A binder for this site on a Bacteroides glycosyltransferase family 4 protein faces a mixed surface, where aliphatic and aromatic side chains lie among charged ones. Covering nonpolar groups releases ordered water, but burying a charge is costly unless it finds a partner. All structures and binding outcomes described here are computed, not measured.

Target sequence: MNIVIIANGYPTYREPQYGCFEKDQAIALQKEGHKVSILYVDGRFRKYYRRIGITHLQENNIDIYGLYLFPTVFSLKMSCKLHYWLRTRMLDSVFSYMLKKQEKPDIIYAHFLYNISYAVYLKEKYNIPLVGMEHWSILNQSELSSDIIYRGQIAYQGANKIIAVSNSLKEQICRHFKKDSIVIHNMINEEFFQSSIRKYTHRGKLKYISIGSLIHRKGYDILIKALSEVARYSLDWELRIVGGGPEEKNLQNLIKQLGLESNIKMIGQKNKQEIKSLLYDSDVFIFSSRAENFSVAVLEALSAGLPVVATTCGGIRECIHERNGILVPVEDISELAKSISDISKNIELYDKQSIADECKKFFSPSVITKEITDVFRDVVNEC

Starting binder, a helical miniprotein of 64 residues: MSKKQKELQDASAVFALAYQFANPEEAIRDFEKIIKDYSEKEKKEARRLFKENAEALAEIIRKQ

Folding the sequences together gives this model.
């Protein structure tokens, strides 16, 4: 199938995480034999020079077409209707450029509410069916801005089908926009697949790990405070926090204030191979987030066979159950501490191979891409 | 600068972006559609700003 993906952007050396979800799906779809292209319009401010205008590159047998706008575009104060008009025309200029280089796609696959709304213009202009993939956490808010409401009405009324990454997000889309959607969970990157052979759990210190941006939403303050309670009963553990972000200094100060410098280490941003190695060197994954739709980091931990202690936010309960982890209330320091202690005491009851095998069965690239392409076929056959 | 003058300035810049990076004929048509109910003085100013912004963008592109 010839698939065009509308993305927020494409990863670069300087911003390797920006657009990585869309890229990972593009690679998985290409490996299943589809022709895949990525299109984006990016006007975000950068601290470094970016060539303004349309660019085209090829990577992993995927064509990437991008348009960089001068950063002052975002300083313009304009109505949401005028901004929508501009973004649709910018996207169309990239799409038209692509059509000079390659055949018309069979389907448009747009990621996030804003891009879905812009892609409705392409669907109508070129008579190409549109599937939207929604995974934006803003939809968990009780009230949405007038701009999000305006664009969401266009997106969810205009797309042929909407995929939501969790049942929790499906409920939020229905609540805000009265639109039904199809649930297809996130996939694990293929790199995390490994042989059935496992390292033994160390008989010394238990190794906890958490992965994510160092922002208030990820709840590392809650985690550190919970571990202060665990420390009253045992110091025979260490935690590694993988990631960077604006909360780093505040979290370092909290660790120091609680006397946990020797047990809790913030080790910075890591690449996928380093993350894989760290997960396989760990015993328990801990997820303390205040809000999330469907965490890829939790799936990565499960793929490594790690039992998970996780807060019940968004769609996390859709992949955590008694055989692979413990769910705790959001913001509940005492229950988080208790659950960390319980999982640690009972670590030998968790079958690492079974956890990894189940994760592979439900969230592997081949499984998830088949679910996605089944939706594409249904939409194309109805058009 | 009045609220209306600011909106006129911003609209002129938006359509100049579309002129340079998208379809220039469509940009002009839709710009004229937006300003059709403006006073003749406002239309003249909007067209001047549109041309100015389009020329400034063309210079930035050329310098690359």
């Amino acid at each position: 199938m010839n698939i065009v993906i509308i993305a927020n952007g494409y990863p670069t050396y300087r911003e390797p995480q920006y657009g990585c979800f869309e890229k990972d799906q593009a690679i998985a779809l290409q490996k299943e034999g589809h022709k895949v292209s990525i299109l984006y319009v990016d006007g975000r401010f950068r601290k470094y020079y970016r060539r303004i205008g349309i660019t085209h590159l090829q990577e992993n047998n995927i064509d990437i077409y991008g348009l960089y706008l001068f950063p002052t575009v975002f300083s313009l104060k304009m109505s949401c209707k005028l901004h929508y008009w501009l973004r649709t025309r910018m996207l169309d200029s990239v799409f038209s450029y692509m059509l000079k280089k390659q055949e018309k796609p069979d389907i448009i696959y747009a990621h996030f509410l804003y891009n879905i709304s812009y892609a409705v213009y392409l669907k109508e202009k070129y008579n190409i069916p549109l599937v939207g993939m929604e995974h934006w956490s803003i939809l968990n808010q009780s009230e949405l801005s007038s701009d999000i409401i305006y664009r969401g009405q266009i997106a969810y009324q205009g797309a042929n089908k909407i995929i939501a990454v969790s049942n929790s997000l499906k409920e939020q889309i229905c609540r805000h926009f009265k639109k039904d959607s199809i649930v297809i969970h996130n996939m694990i990157n293929e790199e995390f697949f490994q042989s059935s052979i496992r390292k033994y759990t160390h008989r010394g210190k238990l190794k906890y790990i958490s992965i994510g941006s160092l922002i208030h939403r990820k709840g590392y303050d809650i985690l550190i405070k919970a571990l202060s309670e665990v420390a009253r009963y045992s110091l025979d553990w260490e935690l590694r926090i993988v990631g960077g972000g604006p909360e780093e200094k505040n979290l370092q100060n909290l660790i120091k204030q609680l006397g946990l410098e020797s047990n809790i280490k913030m080790i910075g941003q890591k690449n996928k191979q380093e993350i894989k190695s760290l997960l396989y060197d760990s015993d328990v994954f801990i997820f303390s987030s205040r809000a999330e739709n469907f965490s890829v980091a939790v799936l990565e931990a499960l793929s490594a066979g790690l039992p998970v202690v996780a807060t019940t936010c968004g769609g996390i309960r859709e992949c955590i159950h008694e055989r692979n982890g413990i769910l705790v209330p959001v913001e509940d320091i005492s229950e988080l501490a208790k659950s960390i202690s319980d999982i640690s005491k009972n670590i030998e009851l968790y079958d690492k191979q079974s956890i990894a095998d189940e994760c592979k069965k439900f969230f592997s690239p081949s499984v998830i891409t088949k679910e996605i392409t089944d939706v594409f076929r249904d939409v194309v056959n109805e058009c | 600068m009045s609220k209306k003058q600011k909106e006129l300035q911003d609209a002129s810049a938006v359509f100049a972006l579309a002129y340079q990076f998208a379809n220039p004929e469509e940009a002009i048509r839709d710009f004229e559609k937006i300003i059709k109910d403006y006073s003749e003085k406002e239309k003249k100013e909007a067209r001047r700003l549109f041309k100015e912004n389009a020329e400034a963008l063309a210079e930035i592109i050329r310098k690359q």

Each variant is compared with the template, the best design up to that point. All substitutions are in the binder.

## Variant 1: positions 14 and 15

V to I at position 14, with F to V at position 15, is predicted to bind more weakly. In the binder's first helix, V14 nestles among target M78, L82, W85 and L86, while F15 meets target L82 and W85. The variant cannot be placed reliably, so crowding at 14 and lost aromatic surface at 15 are only possible explanations.

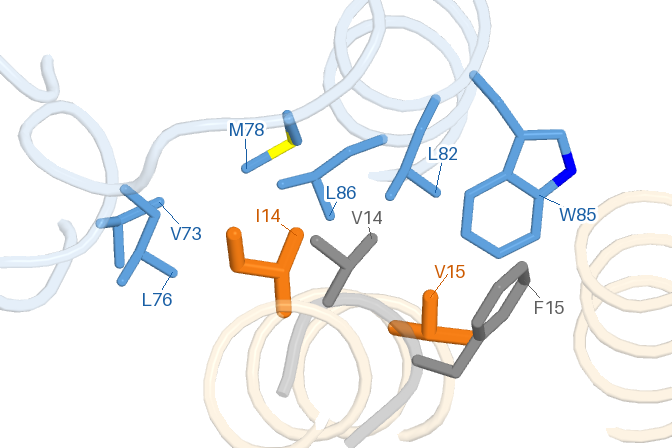
Substitutions V to I at 14 and F to V at 15, with old side chains gray, new ones orange, and target residues including M78, L82, W85 and L86 blue. The close-ups each come from a single predicted structure, whose polar contacts are dashed; the discussion ignores those that don't recur across predictions.

## Variant 2: positions 10 and 30

Combining D to Y at position 10 with D to K at position 30 is computed to be unfavorable. Binder D10 only grazes target L76, K77 and M78, and binder D30 rests against target W85. No dependable complex emerges to distinguish the effect of added bulk from that of charge reversal.

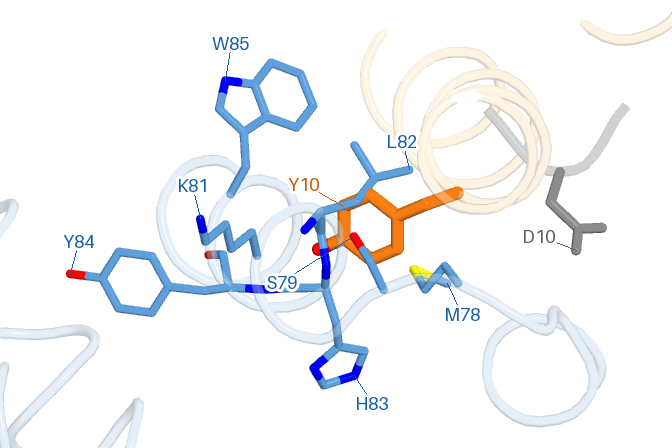
D to Y at position 10, with target M78, K81, L82 and W85.

## Variant 3: positions 13 and 17

A to W at position 13, with L to G at position 17, scores below the template. Binder A13 touches target L76, and binder L17 lies against target V73 and L86. The new binding geometry is uncertain. Glycine removes a nonpolar side chain and tends to loosen helices, although the tryptophan could also fit poorly.

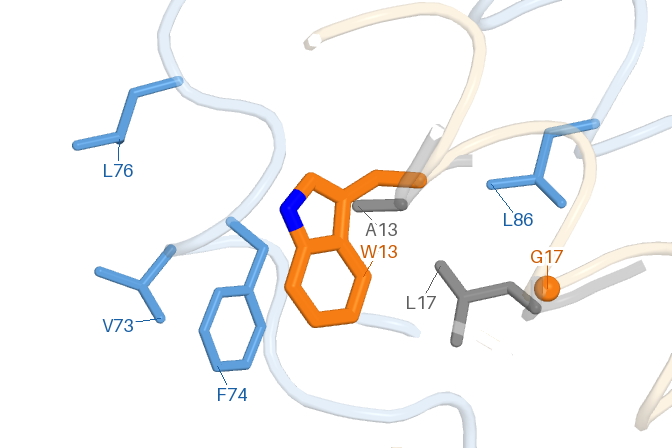
A to W at 13 and L to G at 17, with target V73, F74, L76 and L86.

## Variant 4: position 22

A to N at position 22 leaves predicted binding about the same. This loop residue keeps its contact with target R89 and adds hydrogen bonds to that residue's backbone and to target D92. Among other shifts, binder F21 loses its backbone hydrogen bond to target S93, so gains and losses may cancel. The starting design remains the template.

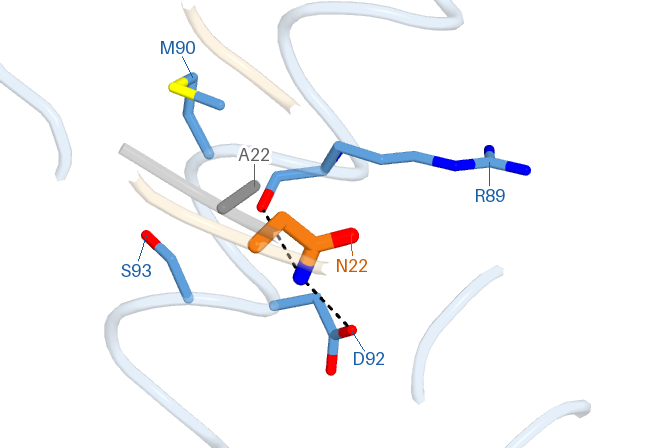
A to N at position 22, with target R89, M90, D92 and S93.

## Variant 5: positions 10 and 57

D to M at position 10 and L to M at position 57 are together predicted to stabilize the complex. Binder M10 settles against target L76, K77 and M78, which aspartate scarcely reaches. In the third helix, M57 meets target F70, whereas leucine has no steady partner. Flexible, nonpolar methionine plausibly suits these loop surfaces, though neither substitution is tested alone. Both are carried forward.

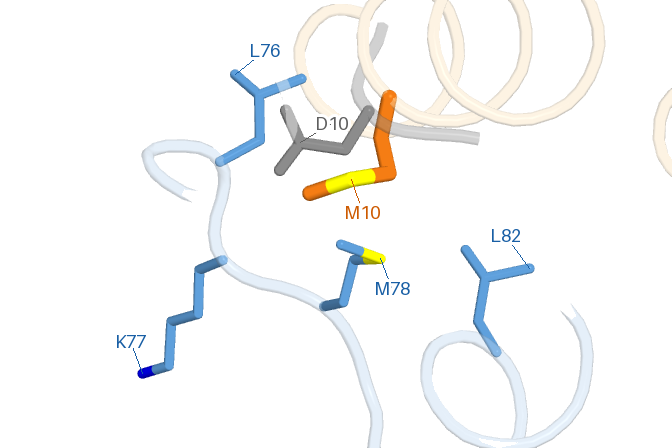
D to M at position 10, with target L76, K77, M78 and L82.

## Variant 6: positions 10 and 15

M to Q at position 10, with F to K at position 15, is predicted to diminish binding sharply. In the template these positions cover the target's L76 to M78 stretch and its L82 and W85, respectively. The variant has no credible placement, perhaps because an amide and a charge are costly to bury there. Both are discarded.

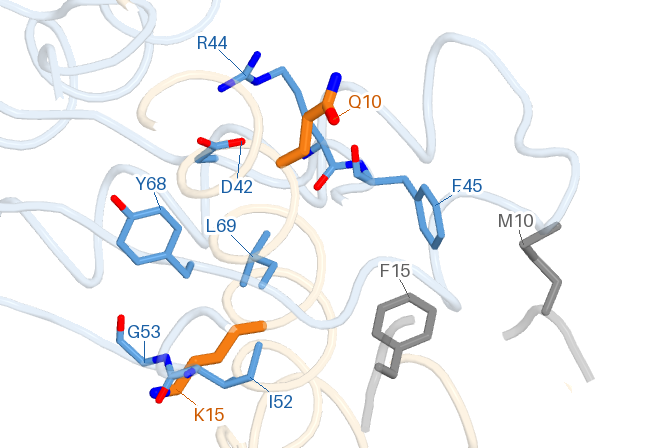
M to Q at 10 and F to K at 15, with target residues including F45, I52, Y68 and L69.

## Variant 7: positions 15 and 27

With F to H at position 15 and A to I at position 27, the design is predicted to bind more tightly. Binder H15 gives up target L82 but retains W85, which binder I27, unlike alanine, reaches from the second helix. Better enclosure of the indole may outweigh the loss of hydrogen bonds to target S93 and W85. The pair shares the credit and enters the template.

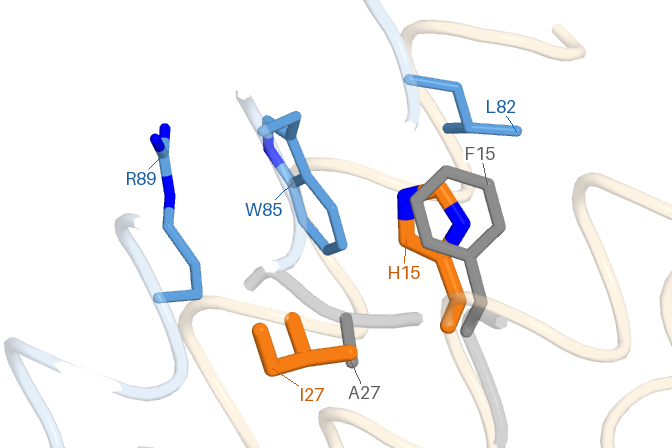
F to H at 15 and A to I at 27, with target L82, W85 and R89.

## Variant 8: positions 17 and 21

L to I at position 17, with F to S at position 21, scores far below the template. Binder L17 contacts target F70 and L86, while the binder's F21 ring spans target G53, L67, L69 and M90. Serine probably cannot fill that space, and isoleucine branches differently from leucine, but no trustworthy structure separates these effects. Neither is kept.

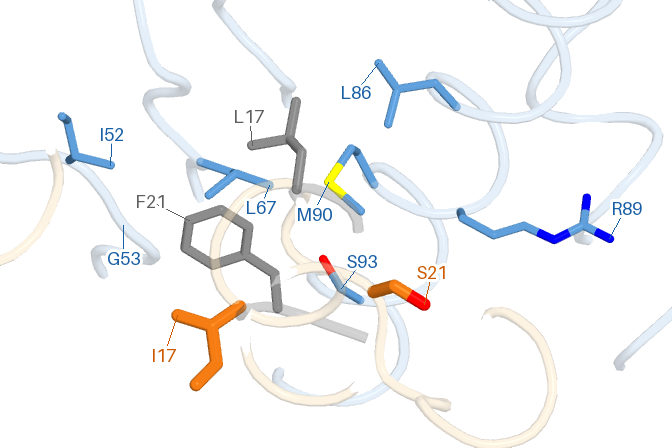
L to I at 17 and F to S at 21, with target G53, L67, L86 and M90.

## Variant 9: positions 26 and 27

E to D at position 26, with I to N at position 27, is computed to be strongly unfavorable. In the template, E26 hydrogen-bonds to target Y121 despite the nearby like charge of target D92, and I27 adjoins target W85. The variant's arrangement is unresolved; a shorter acid may fall short, and asparagine may cover the indole poorly. The template stands.

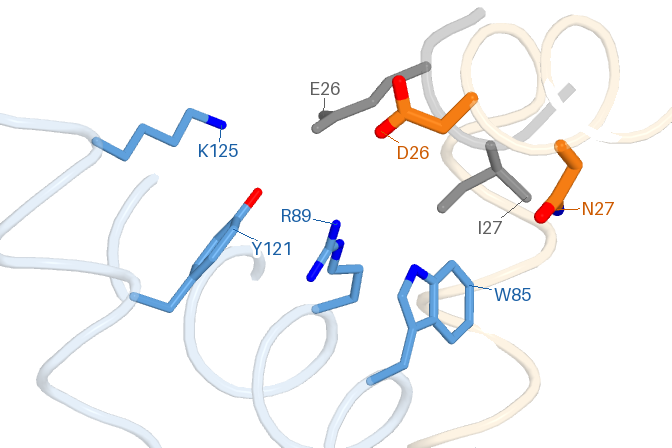
E to D at 26 and I to N at 27, with target W85, R89, Y121 and K125.

## Variant 10: positions 14 and 26

Pairing V to L at position 14 with E to G at position 26 is predicted to destabilize the complex greatly. Leucine may overfill valine's niche among target M78, L82, W85 and L86, while glycine lacks the side chain that bonds to target Y121. Without a reliable model either could be responsible, and both are dropped.

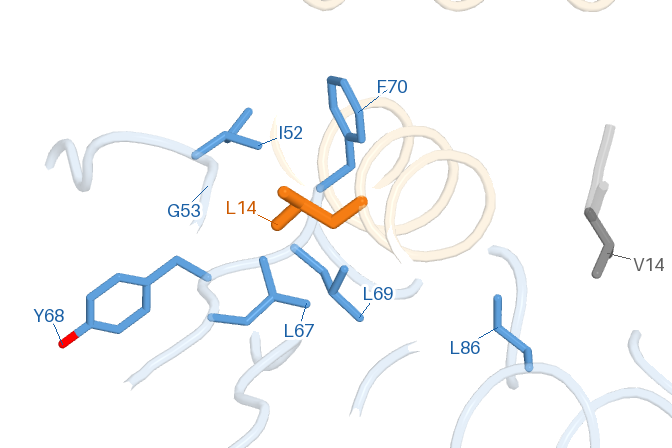
V to L at position 14, with target residues including L67, L69, F70 and L86.

## Variant 11: position 26

The variant carrying only E to V at position 26 is predicted to bind far more weakly. Valine removes any repulsion from target D92 but cannot replace the hydrogen bond to target Y121. Although its docking is uncertain, the result suggests that glutamate's reach, polarity or helix preference matters. Glutamate stays.

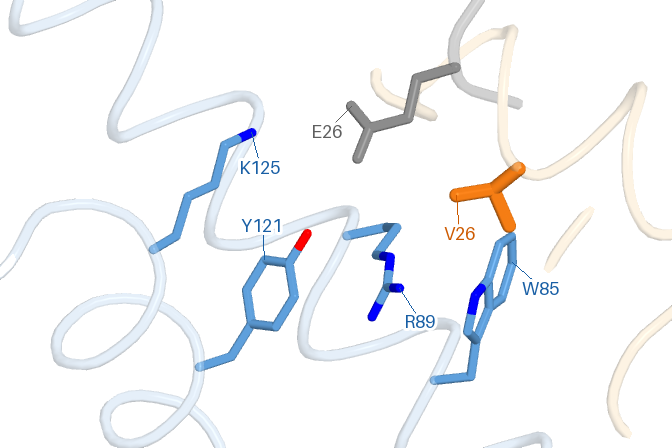
E to V at position 26, with target W85, R89, Y121 and K125.

## Variant 12: position 13

A to F at position 13 is predicted to boost binding. Alanine has had no steady contact with target L76 since variant 5, and the larger ring appears to close that gap. Binder D30 also gains a hydrogen bond to target W85 and a salt bridge with target R89. F13 joins the template.

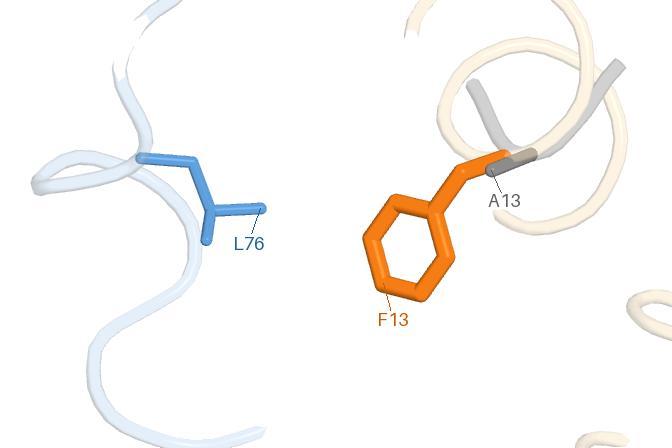
A to F at position 13, with target L76.

## Variant 13: position 14

V to F at position 14 is computed to be highly unfavorable. Valine is already surrounded by target M78, L82, W85 and L86, and phenylalanine yields no convincing complex. Unlike position 13, this site probably lacks room for a ring, consistent with the isoleucine and leucine variants. Valine is retained.

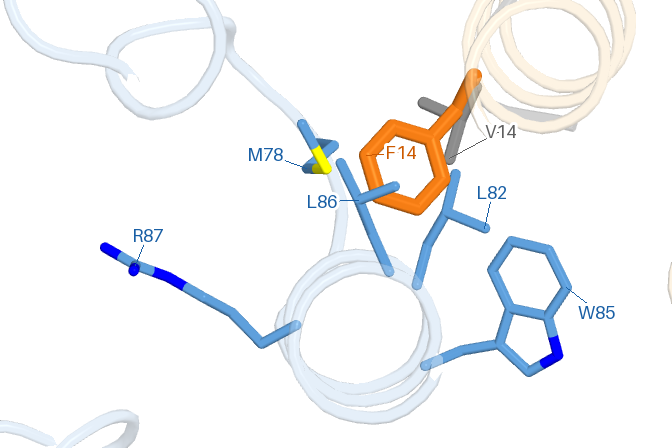
V to F at position 14, with target M78, L82, W85 and L86.

## Variant 14: positions 22 and 34

A to N at position 22, with I to Y at position 34, scores above the template. Where alanine only skims the surface, binder N22 leans against target R89 and hydrogen-bonds to its backbone. Position 34 goes from no steady contact to brushing target L82. Because the asparagine alone is neutral in variant 4, the gain may depend on the tyrosine or on the changed template; the contacts do not settle which. Both are kept.

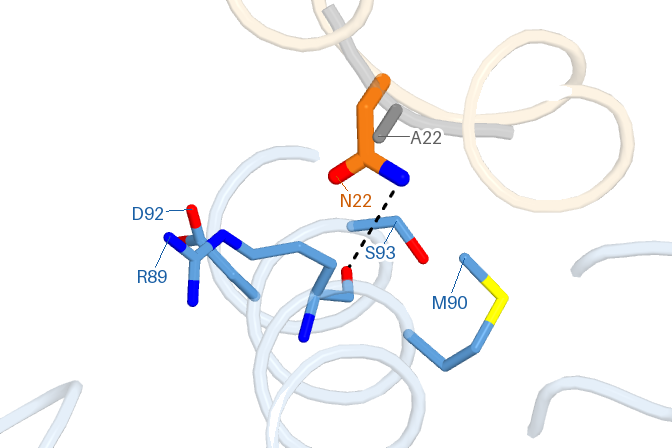
A to N at position 22, with target R89, M90, D92 and S93.

## The resulting interface

Variant 14 is the best design overall, predicted to bind far more tightly than the start: MSKKQKELQMASFVHALAYQFNNPEEIIRDFEKYIKDYSEKEKKEARRLFKENAEAMAEIIRKQ

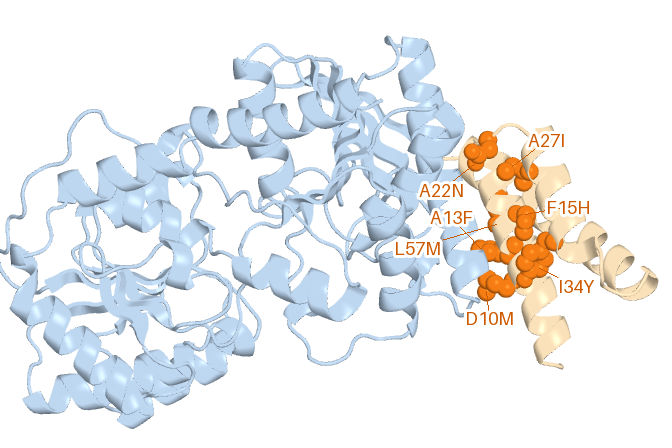
The whole complex, with the target pale blue, the binder pale orange and side chains that differ from the start as orange spheres.

The predictions favor a largely nonpolar binder face matched in size to the target. At its center, compact V14 fits among target M78, L82, W85 and L86, while binder H15, A18 and I27 surround target W85. Binder L17 and aromatic F21 extend this core toward target F70, L67 and L69. Larger nonpolar side chains suit the margins, with binder M10 and F13 at target L76 and binder M57 beside I60 at target F70.

Polar residues complete the modelled interface. Binder E26 now pairs with target K125, binder D30 with target W85 and R89, binder N22 with the backbone of target R89, and binder Q64 with target Y49 and the I52 backbone.

The predictions argue most directly against phenylalanine at binder position 14 and valine at 26. Paired substitutions suggest, less firmly, avoiding any enlargement of V14, shortening of E26 or replacement of L17, as well as lysine at 15 or 30 and polar side chains at 10, 21 or 27.